The target was acetaldehyde dehydrogenase from Pseudomonadota, possibly a single domain of it.

Target sequence: MPDRVVFTPSALALTRRLRETFGPLIFHLSGGCCEGSAPMCFRQSDFRVGAQDVRLGMIEGCPFYVGPAQFNYWACCQLTVDVTTDGGDSFSLEAAEGVRFIVRSRLFTDEEVAELEAAGPPPAGPIGPRPTAV

Starting nanobody, numbered sequentially along the chain: QVQLVETGGGLVQAGGSLRLSCATSGFTFRLLPIGWYRQAPGKERELVASIGPYGNTDYADSVKGRFTISRDNAKNTISLEMNSLKPDDTAVYYCNILAPPLPDLDNWGQGTQVTVSS

Predicted structure:
């Protein structure tokens, strides 16, 4: 079964640095703050996953989520996460290094679609029983 | 070449019902959101209903409660059941992918005419 989201070597390296600095991370692809498909990177402790958010994969132990409306558009695509130096204002953690995560996409092939359809939809909502009250 | 073929239109009296069918080809449409659009004479094409690859639906306010979209990926079909039809529903109806990051799959078919008389 193909991965729905993959990271380039530069995106993996950036992820590892951010994880060392900030601890466990979470990625969320939203349509609200950035043109196109720029994912946001947060500390897991600072982000609440919605019950309908769809988990596309795990990257270096960090979940990658997409909103339910955007999953309707991206279900047919493999997403490649890369890094650009074209920075800007952002609440995403990588902005502190003057860079941005970006997403490129390709359609899955017919064979890949058949495998994904047979596997069923990706999971939605938070992983396990979290959060606990503070 | 990927094609969407609309059928099921016709002439009905106000308050009547029609069921439109959209035949899709290939596996690509099984993971794509599909919508029914309509275009009345002299108006822009508008989205009236949509369905995601895993069954999530949305409707224009003007058709909520009257129209039902469904999909059957085993048959490669998307259907629009239209009830309580009004003269204002008169249009050519089209199915297509939702306006996505994938414009090379965006092909308009001939459509199917729906005419609602009072």
């Amino acid at each position: 079964m193909p991965d729905r989201v993959v990271f380039t070597p530069s995106a993996l390296a950036l992820t590892r640095r951010l994880r060392e600095t900030f601890g466990p991370l979470i990625f969320h692809l939203s349509g609200g703050c950035c043109e196109g498909s720029a994912p946001m990177c947060f500390r897991q402790s600072d982000f609440r996953v919605g019950a309908q958010d769809v988990r596309l994969g795990m990257i270096e132990g960090c979940p990658f989520y997409v909103g339910p409306a955007q999953f309707n558009y991206w279900a047919c695509c493999q997403l490649t996460v890369d890094v650009t130096t074209d920075g800007g204002d952002s609440f995403s953690l990588e902005a502190a290094e003057g860079v941005r995560f970006i997403v490129r996409s390709r359609l899955f092939t017919d064979e890949e679609v058949a495998e994904l359809e047979a596997a069923g939809p990706p999971p939605a909502g938070p992983i396990g029983p979290r959060p606990t009250a503070v | 070449q990927v094609q969407l073929v609309e059928t099921g239109g016709g002439l009905v009296q106000a308050g009547g019902s029609l069921r439109l069918s959209c035949a899709t080809s290939g596996f690509t449409f099984r993971l794509l959101p599909i919508g029914w659009y309509r275009q009345a004479p002299g108006k822009e094409r508008e989205l009236v209903a949509s369905i995601g690859p895993y069954g999530n639906t949305d409707y224009a306010d003007s058709v909520k409660g009257r129209f039902t979209i469904s999909r059957d990926n085993a048959k490669n079909t998307i259907s629009l059941e239209m009830n309580s039809l009004k003269p204002d529903d008169t249009a050519v109806y089209y199915c297509n992918i939702l306006a996505p990051p994938l414009p090379d799959l965006d092909n308009w078919g001939q459509g199917t005419q729906v005419t609602v008389s009072s």

All structures were computed, and every effect on binding reflects a prediction model's assessment of the interface, not a measurement.

## Variant 1

The starting design, serving as the reference, received four mutations: L to E at position 32, G to K at 52, N to H at 56 and L to F at 98. L32, in CDR1, had rested against target C76. G52 and N56, in CDR2, had grazed target N72, while L98, in CDR3, had no stable partner.

The modelled interface deteriorated, and no reliable binding arrangement emerged. A long, charged lysine may have crowded the space beside N72, but no single mutation could be blamed.

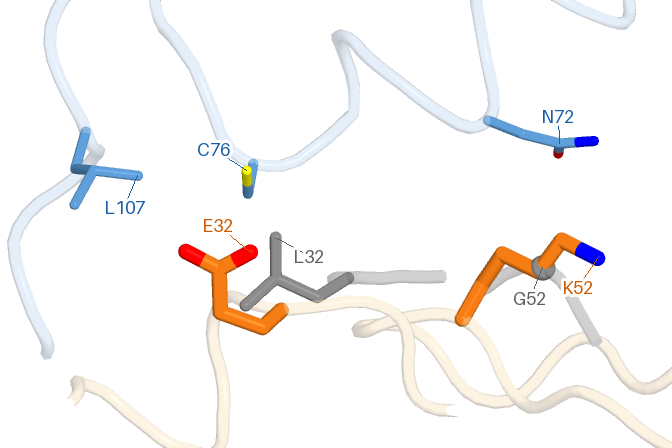
L to E at 32 and G to K at 52 near target N72, C76 and L107, with old side chains gray, new ones orange and target residues blue. The close-ups each come from a single predicted structure, whose polar contacts are dashed; the text goes by what most predictions agree on, which may be fewer bonds.

## Variant 2

The mutation was Y to F at position 54, in CDR2. The tyrosine had hydrogen-bonded to target R4 and laid its ring against target F71 and P121.

Removing the hydroxyl made the modelled interface deteriorate, and the nanobody could not be placed with confidence. Phenylalanine keeps the ring but cannot hydrogen-bond through its side chain, so the hydroxyl probably helped to anchor this particular design.

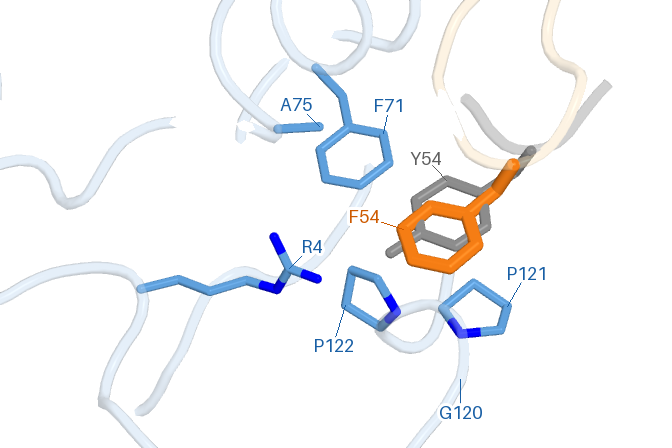
Y to F at 54, with target R4, F71 and P121.

## Variant 3

In CDR3, L became Y at position 102, where the leucine had leaned on target L107.

The modelled interface was essentially unchanged, and the reference stayed. Y102 kept L107 and also reached target C77, while binder P53 lost contact with target N72. The larger side chain apparently fitted without offering a net advantage.

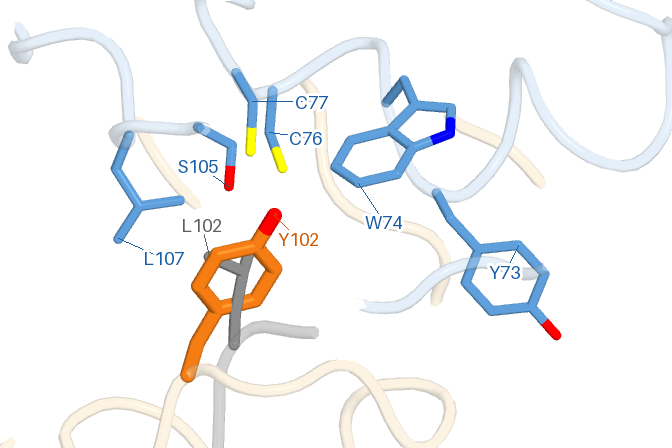
L to Y at 102, with target C77 and L107 among the residues drawn.

## Variant 4

This variant carried Y to I at position 54, replacing the residue that linked target R4, F71 and P121.

The modelled interface deteriorated, leaving no dependable pose. Isoleucine is hydrophobic but has neither a hydroxyl for arginine nor a flat face for phenylalanine and proline, so it was probably a poor match for this patch.

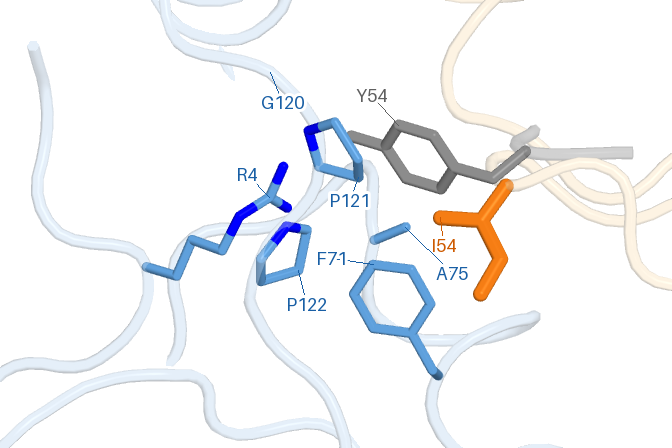
Y to I at 54, with target R4, F71 and P121.

## Variant 5

The mutation was L to I at position 31, in CDR1. The leucine had nestled among target A75, C76, V113 and L116, a largely helical, nonpolar patch.

Conservative as the exchange was, the modelled interface deteriorated, and the docking became uncertain. Isoleucine matches leucine in size but branches closer to the backbone, which suggested that the site was sensitive to shape as well as hydrophobicity.

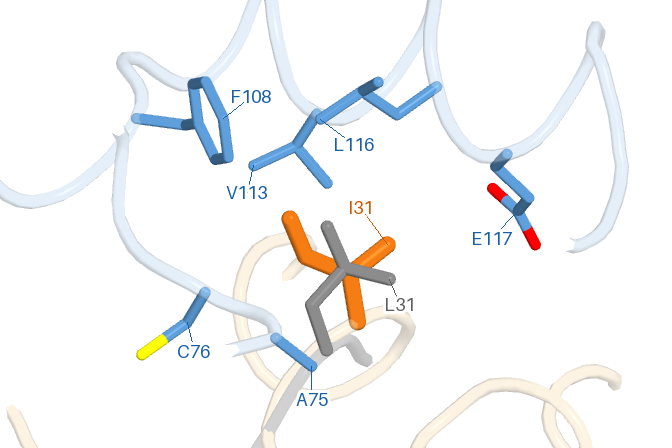
L to I at 31, with target A75, C76, V113 and L116.

## Variant 6

Next came L to A at position 32, shortening the side chain that lay against target C76.

The modelled interface held about level, so the mutation was not kept. A32 still touched C76, suggesting that this contact needed little side chain. Binder P100 gained target W74, whereas L31 lost target A75 and Y54 lost its hydrogen bond to target R4. That bond alone therefore seemed not to explain the value of Y54.

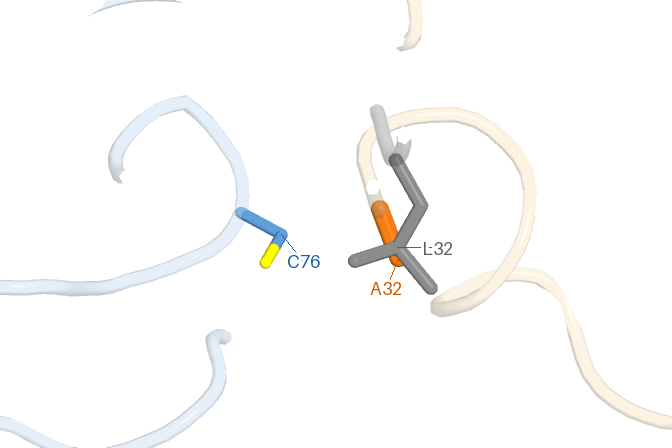
L to A at 32, beside target C76.

## Variant 7

Four mutations were combined: L to T at position 32, Y to F at 54, L to I at 98 and P to R at 101. On the target, L32 had touched C76, Y54 had engaged R4, F71 and P121, and P101 in CDR3 had lain against Y73 and W74. L98 had no lasting contact.

The modelled interface deteriorated, with no trustworthy placement. Y to F at 54 had done as much alone, so the result said little about its companions.

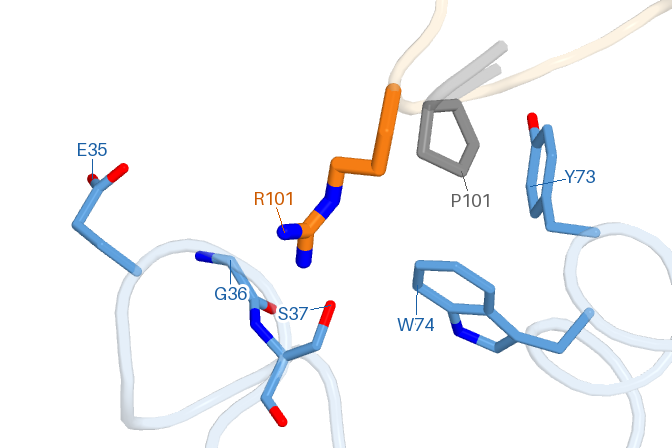
P to R at 101 near target Y73 and W74, with the variant laid onto the earlier design's pose.

## Variant 8

In CDR1, P became F at position 33. The proline had sat against N72, in a target helix.

The modelled interface improved, and this variant became the reference. F33 kept the N72 contact, and the gains appeared elsewhere: binder R30 reached target V113, L31 reached E117 and Y54 reached G120. A broad ring against the helix, or release from proline's backbone constraint, may have let CDR1 and CDR2 seat more closely.

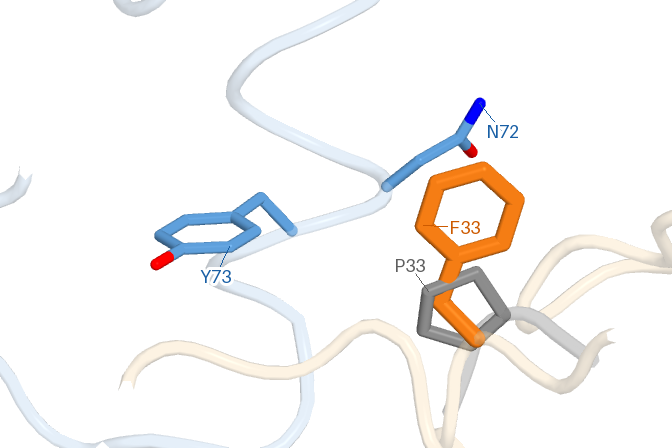
P to F at 33, with target N72 and Y73.

## Variant 9

Y to F at position 54 was tried on the new reference, where the tyrosine bonded to target R4 and covered F71, G120 and P121.

The modelled interface deteriorated sharply, and no convincing pose remained. F33 evidently did not make up for the missing hydroxyl, which still seemed to help locate the ring in this background.

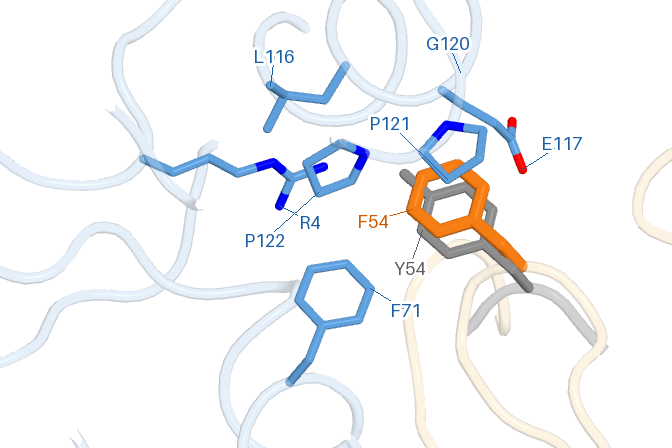
Y to F at 54, with target R4, F71, G120 and P121.

## Variant 10

The mutations were L to F at position 32, F back to P at 33, L to E at 98 and P to K at 103. L32 had contacted target C76 and F33 target N72. In CDR3, L98 had brushed target Y73, and P103 had no regular partner.

Together they made the modelled interface deteriorate. F32 added target L107 to C76, P33 kept N72, E98 stayed marginal and K103 found no partner. Binder F27 picked up target V113 and A114, but the contacts gained in variant 8 all disappeared. That pointed to the returning proline, although the change was not isolated here.

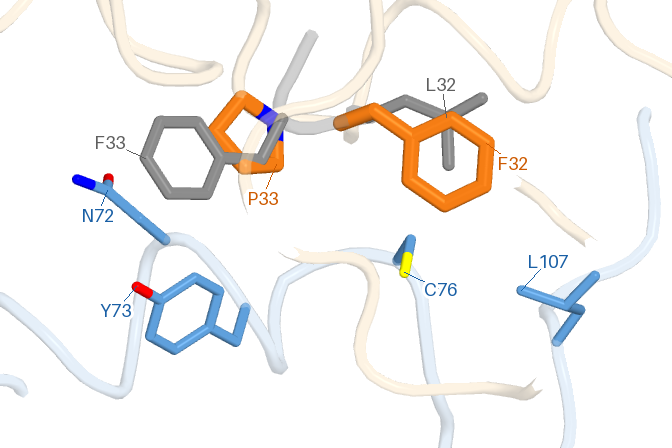
F to P at 33 and L to F at 32, with target N72, Y73, C76 and L107.

## Variant 11

The only mutation was P to R at position 103, a CDR3 residue that had made no consistent contact with the target.

An improvement in the modelled interface made this the reference, now carrying F33 and R103. The arginine just skimmed target C33, C34 and Y73. Binder N56 gained a hydrogen bond to target N72, P100 reached C33 and P101 reached C77, while L31 lost E117. With so little direct contact, the benefit may have come from CDR3 settling differently once a rigid proline was gone.

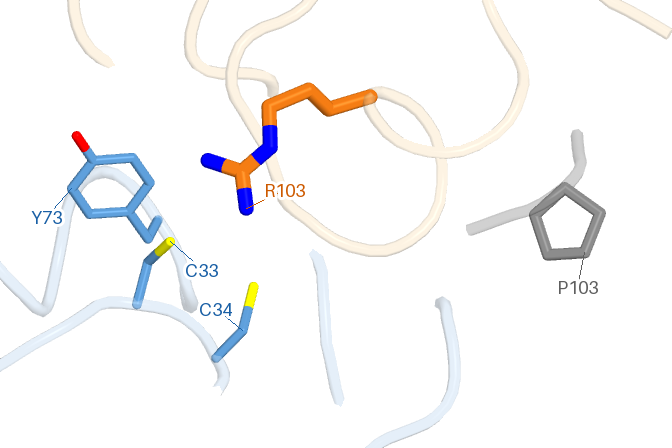
P to R at 103 near target C33, C34 and Y73, with the old binder laid onto the new pose.

## Variant 12

This variant combined G to L at position 52, P to V at 53, N to S at 56 and P to D at 101. The three CDR2 residues had surrounded target N72: G52 grazed it, P53 touched it along with A75, and N56 hydrogen-bonded to it. P101 had rested on target C77 and L107.

The modelled interface deteriorated severely, and the nanobody found no settled position. Added bulk at 52 could have distorted CDR2, and aspartate would suit the nonpolar neighbors of 101 poorly, but these effects could not be separated.

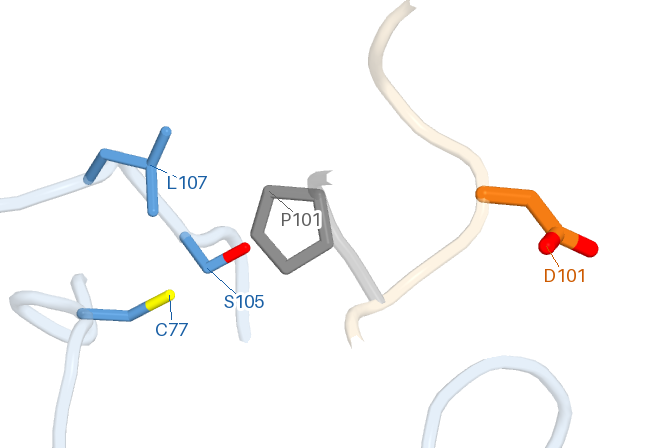
P to D at 101 near target C77, S105 and L107, with the variant laid onto the earlier design's pose.

## Variant 13

CDR1 received R to S at position 30 and L to R at 32, while CDR3 received A to L at 99 and L to G at 102. R30 had touched target V113 and formed a salt bridge with E117. L32 had contacted target C76, A99 had lightly met Y73 and C76, and L102 had leaned on L107.

The modelled interface improved, and all four mutations were carried into the reference. S30 hydrogen-bonded to E117, R32 kept C76, L99 grazed Y73 and G102 had no steady partner. Binder T28 gained target V113 and a hydrogen bond to D110, and L31 recovered E117. Meanwhile P100 lost target W74, and P101 lost C77 and L107. The shorter serine may have let CDR1 approach the D110 to E117 helix as CDR3 withdrew, though no mutation could be credited individually.

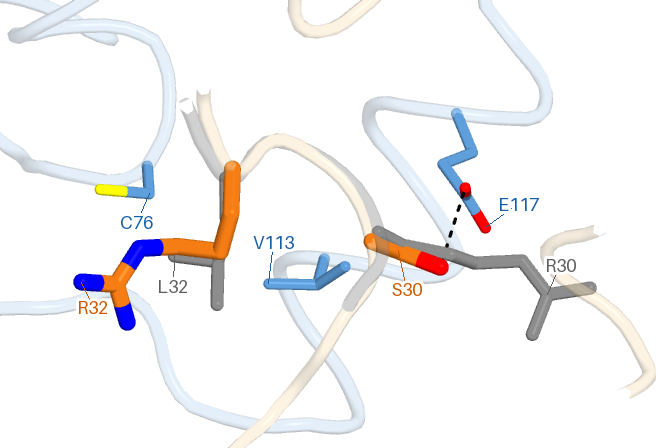
R to S at 30 and L to R at 32, with target C76, V113 and E117.

## Variant 14

The mutations were Y to F at position 54, L to Y at 99, P to M at 100 and R to S at 103. Y54 had covered target F71, G120 and P121 and hydrogen-bonded to R4 and the backbone of L116. L99 had skimmed target Y73, P100 had pressed against it, and R103 now rested on target C33.

No clear change appeared in the modelled interface, and the reference stood. F54 kept the ring contacts without the hydrogen bonds, Y99 and M100 met Y73 much as their predecessors had, and S103 lost C33. The hydroxyl was thus dispensable here, unlike in variants 2 and 9. Either a better seated CDR1 or the accompanying mutations may have compensated.

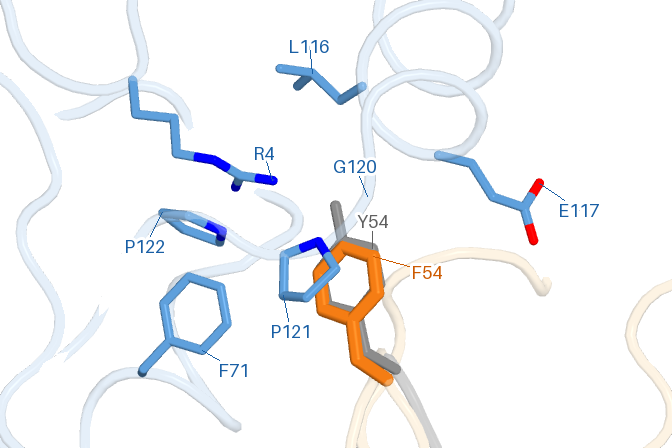
Y to F at 54, with target R4, F71, L116, G120 and P121.

## Variant 15

L became I at position 98, where the leucine had only a glancing contact with target Y73.

The modelled interface stayed much the same, and the mutation was dropped. I98 was equally peripheral, which probably explained why an exchange that had been costly at position 31 was tolerated here.

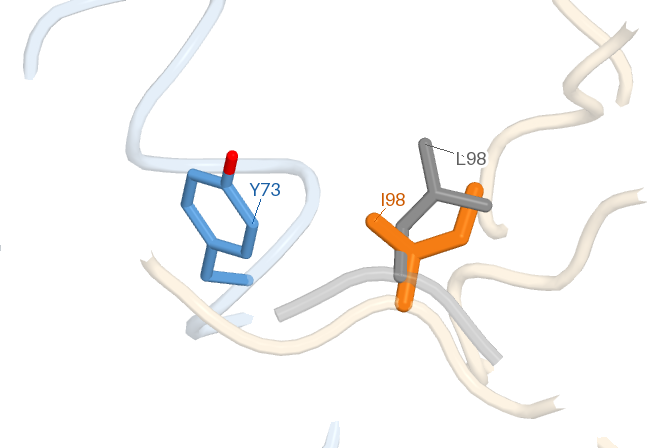
L to I at 98, beside target Y73.

## Variant 16

The mutation was N to S at position 56, replacing the amide that hydrogen-bonded to target N72.

This left the modelled interface about where it was, and the reference was retained. The shorter serine hardly reached N72, and binder L31 lost target E117. Neither contact appeared essential.

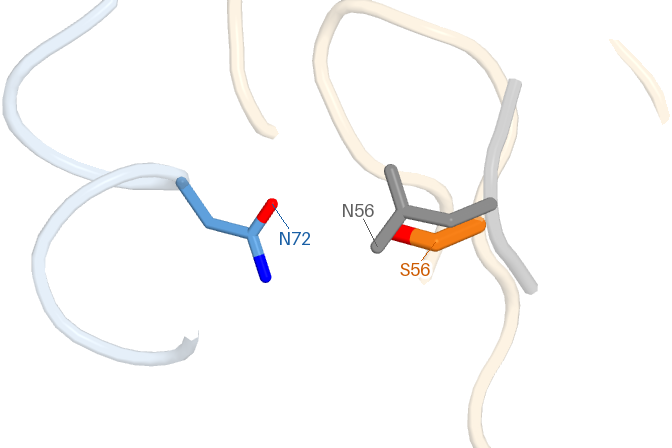
N to S at 56, beside target N72.

## Variant 17

Here L became Q at position 31. The leucine had been surrounded by target A75, C76, V113, L116 and E117.

A large deterioration of the modelled interface followed, and the pose shifted. Q31 kept C76 and V113 and hydrogen-bonded to target R4, but left A75, L116 and E117. Hydrogen bonds from binder T28 to target D110, Y54 to the L116 backbone and N56 to N72 were lost. A polar amide probably fitted the nonpolar pocket badly, displacing the surrounding loops.

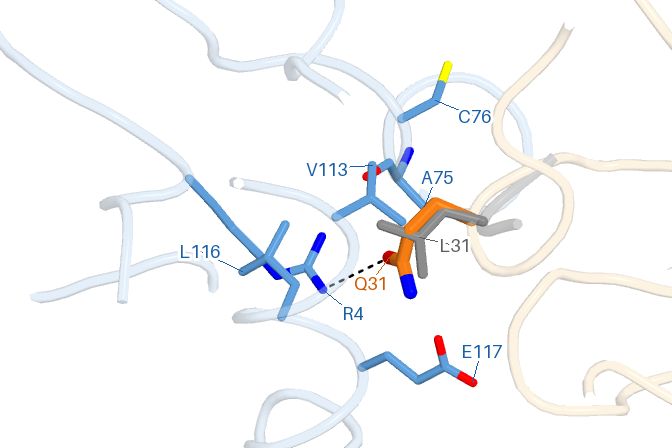
L to Q at 31, with target R4, A75, C76, V113, L116 and E117.

## Variant 18

The mutation was F to H at position 33, whose ring by now lay against target N72 and Y73.

The modelled interface deteriorated markedly, although H33 kept both neighbors. Binder L98, P100 and P101 gained contacts with target Y73, W74 and C34, respectively. However, L31 lost E117, and the hydrogen bonds from Y54 to the L116 backbone and from N56 to N72 broke. Local contacts did not explain so large a drop. The smaller, more polar ring may have supported CDR1 and CDR2 less well.

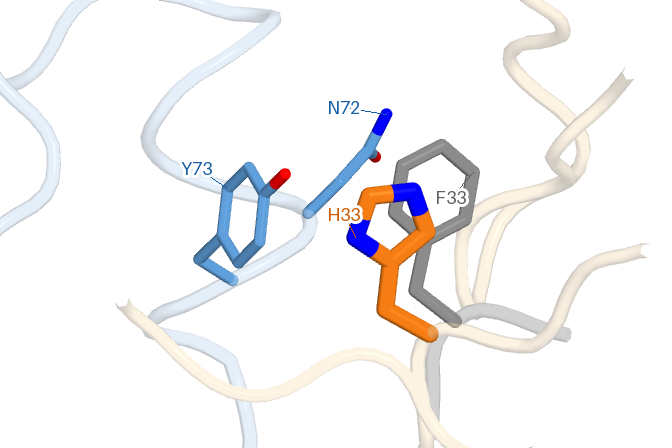
F to H at 33, with target N72 and Y73.

## The final design

Variant 13 was the best overall, carrying S30, R32, F33, L99, G102 and R103. Its modelled interface was greatly improved over the start, though predicted with only moderate confidence.

Final sequence: QVQLVETGGGLVQAGGSLRLSCATSGFTFSLRFIGWYRQAPGKERELVASIGPYGNTDYADSVKGRFTISRDNAKNTISLEMNSLKPDDTAVYYCNILLPPGRDLDNWGQGTQVTVSS

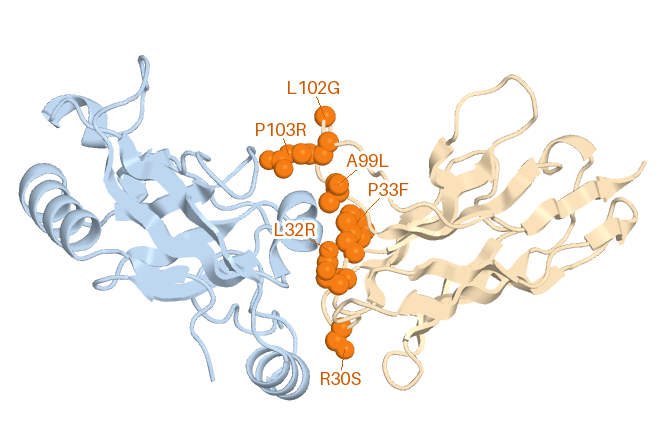
The final complex, with the target pale blue, the binder pale orange and side chains that differ from the start as orange spheres.

## What the predictions favored

The predictions favored an interface carried by binder positions 31, 33 and 54. Position 31 called for leucine in the pocket formed by target A75, C76, V113 and L116. Position 33 did best with a large nonpolar ring against target N72 and Y73. At 54, an aromatic ring suited target F71, G120 and P121, and tyrosine was the safest choice, adding hydrogen bonds to R4 and the L116 backbone.

Around that core, binder T28, S30 and framework N73 offered small polar groups to the acidic target residues D110 and E117, and no salt bridge from position 30 was required. Arginine was favored over proline at 103, although serine passed in one combination. Positions 32, 56, 98 and 102 accepted some substitutions, and extra CDR3 contacts did not reliably help.

The predictions argued against isoleucine or glutamine at 31, proline or histidine at 33, and isoleucine or an uncompensated phenylalanine at 54. Bulky residues at 52 also warranted caution, though they were tested only alongside other mutations.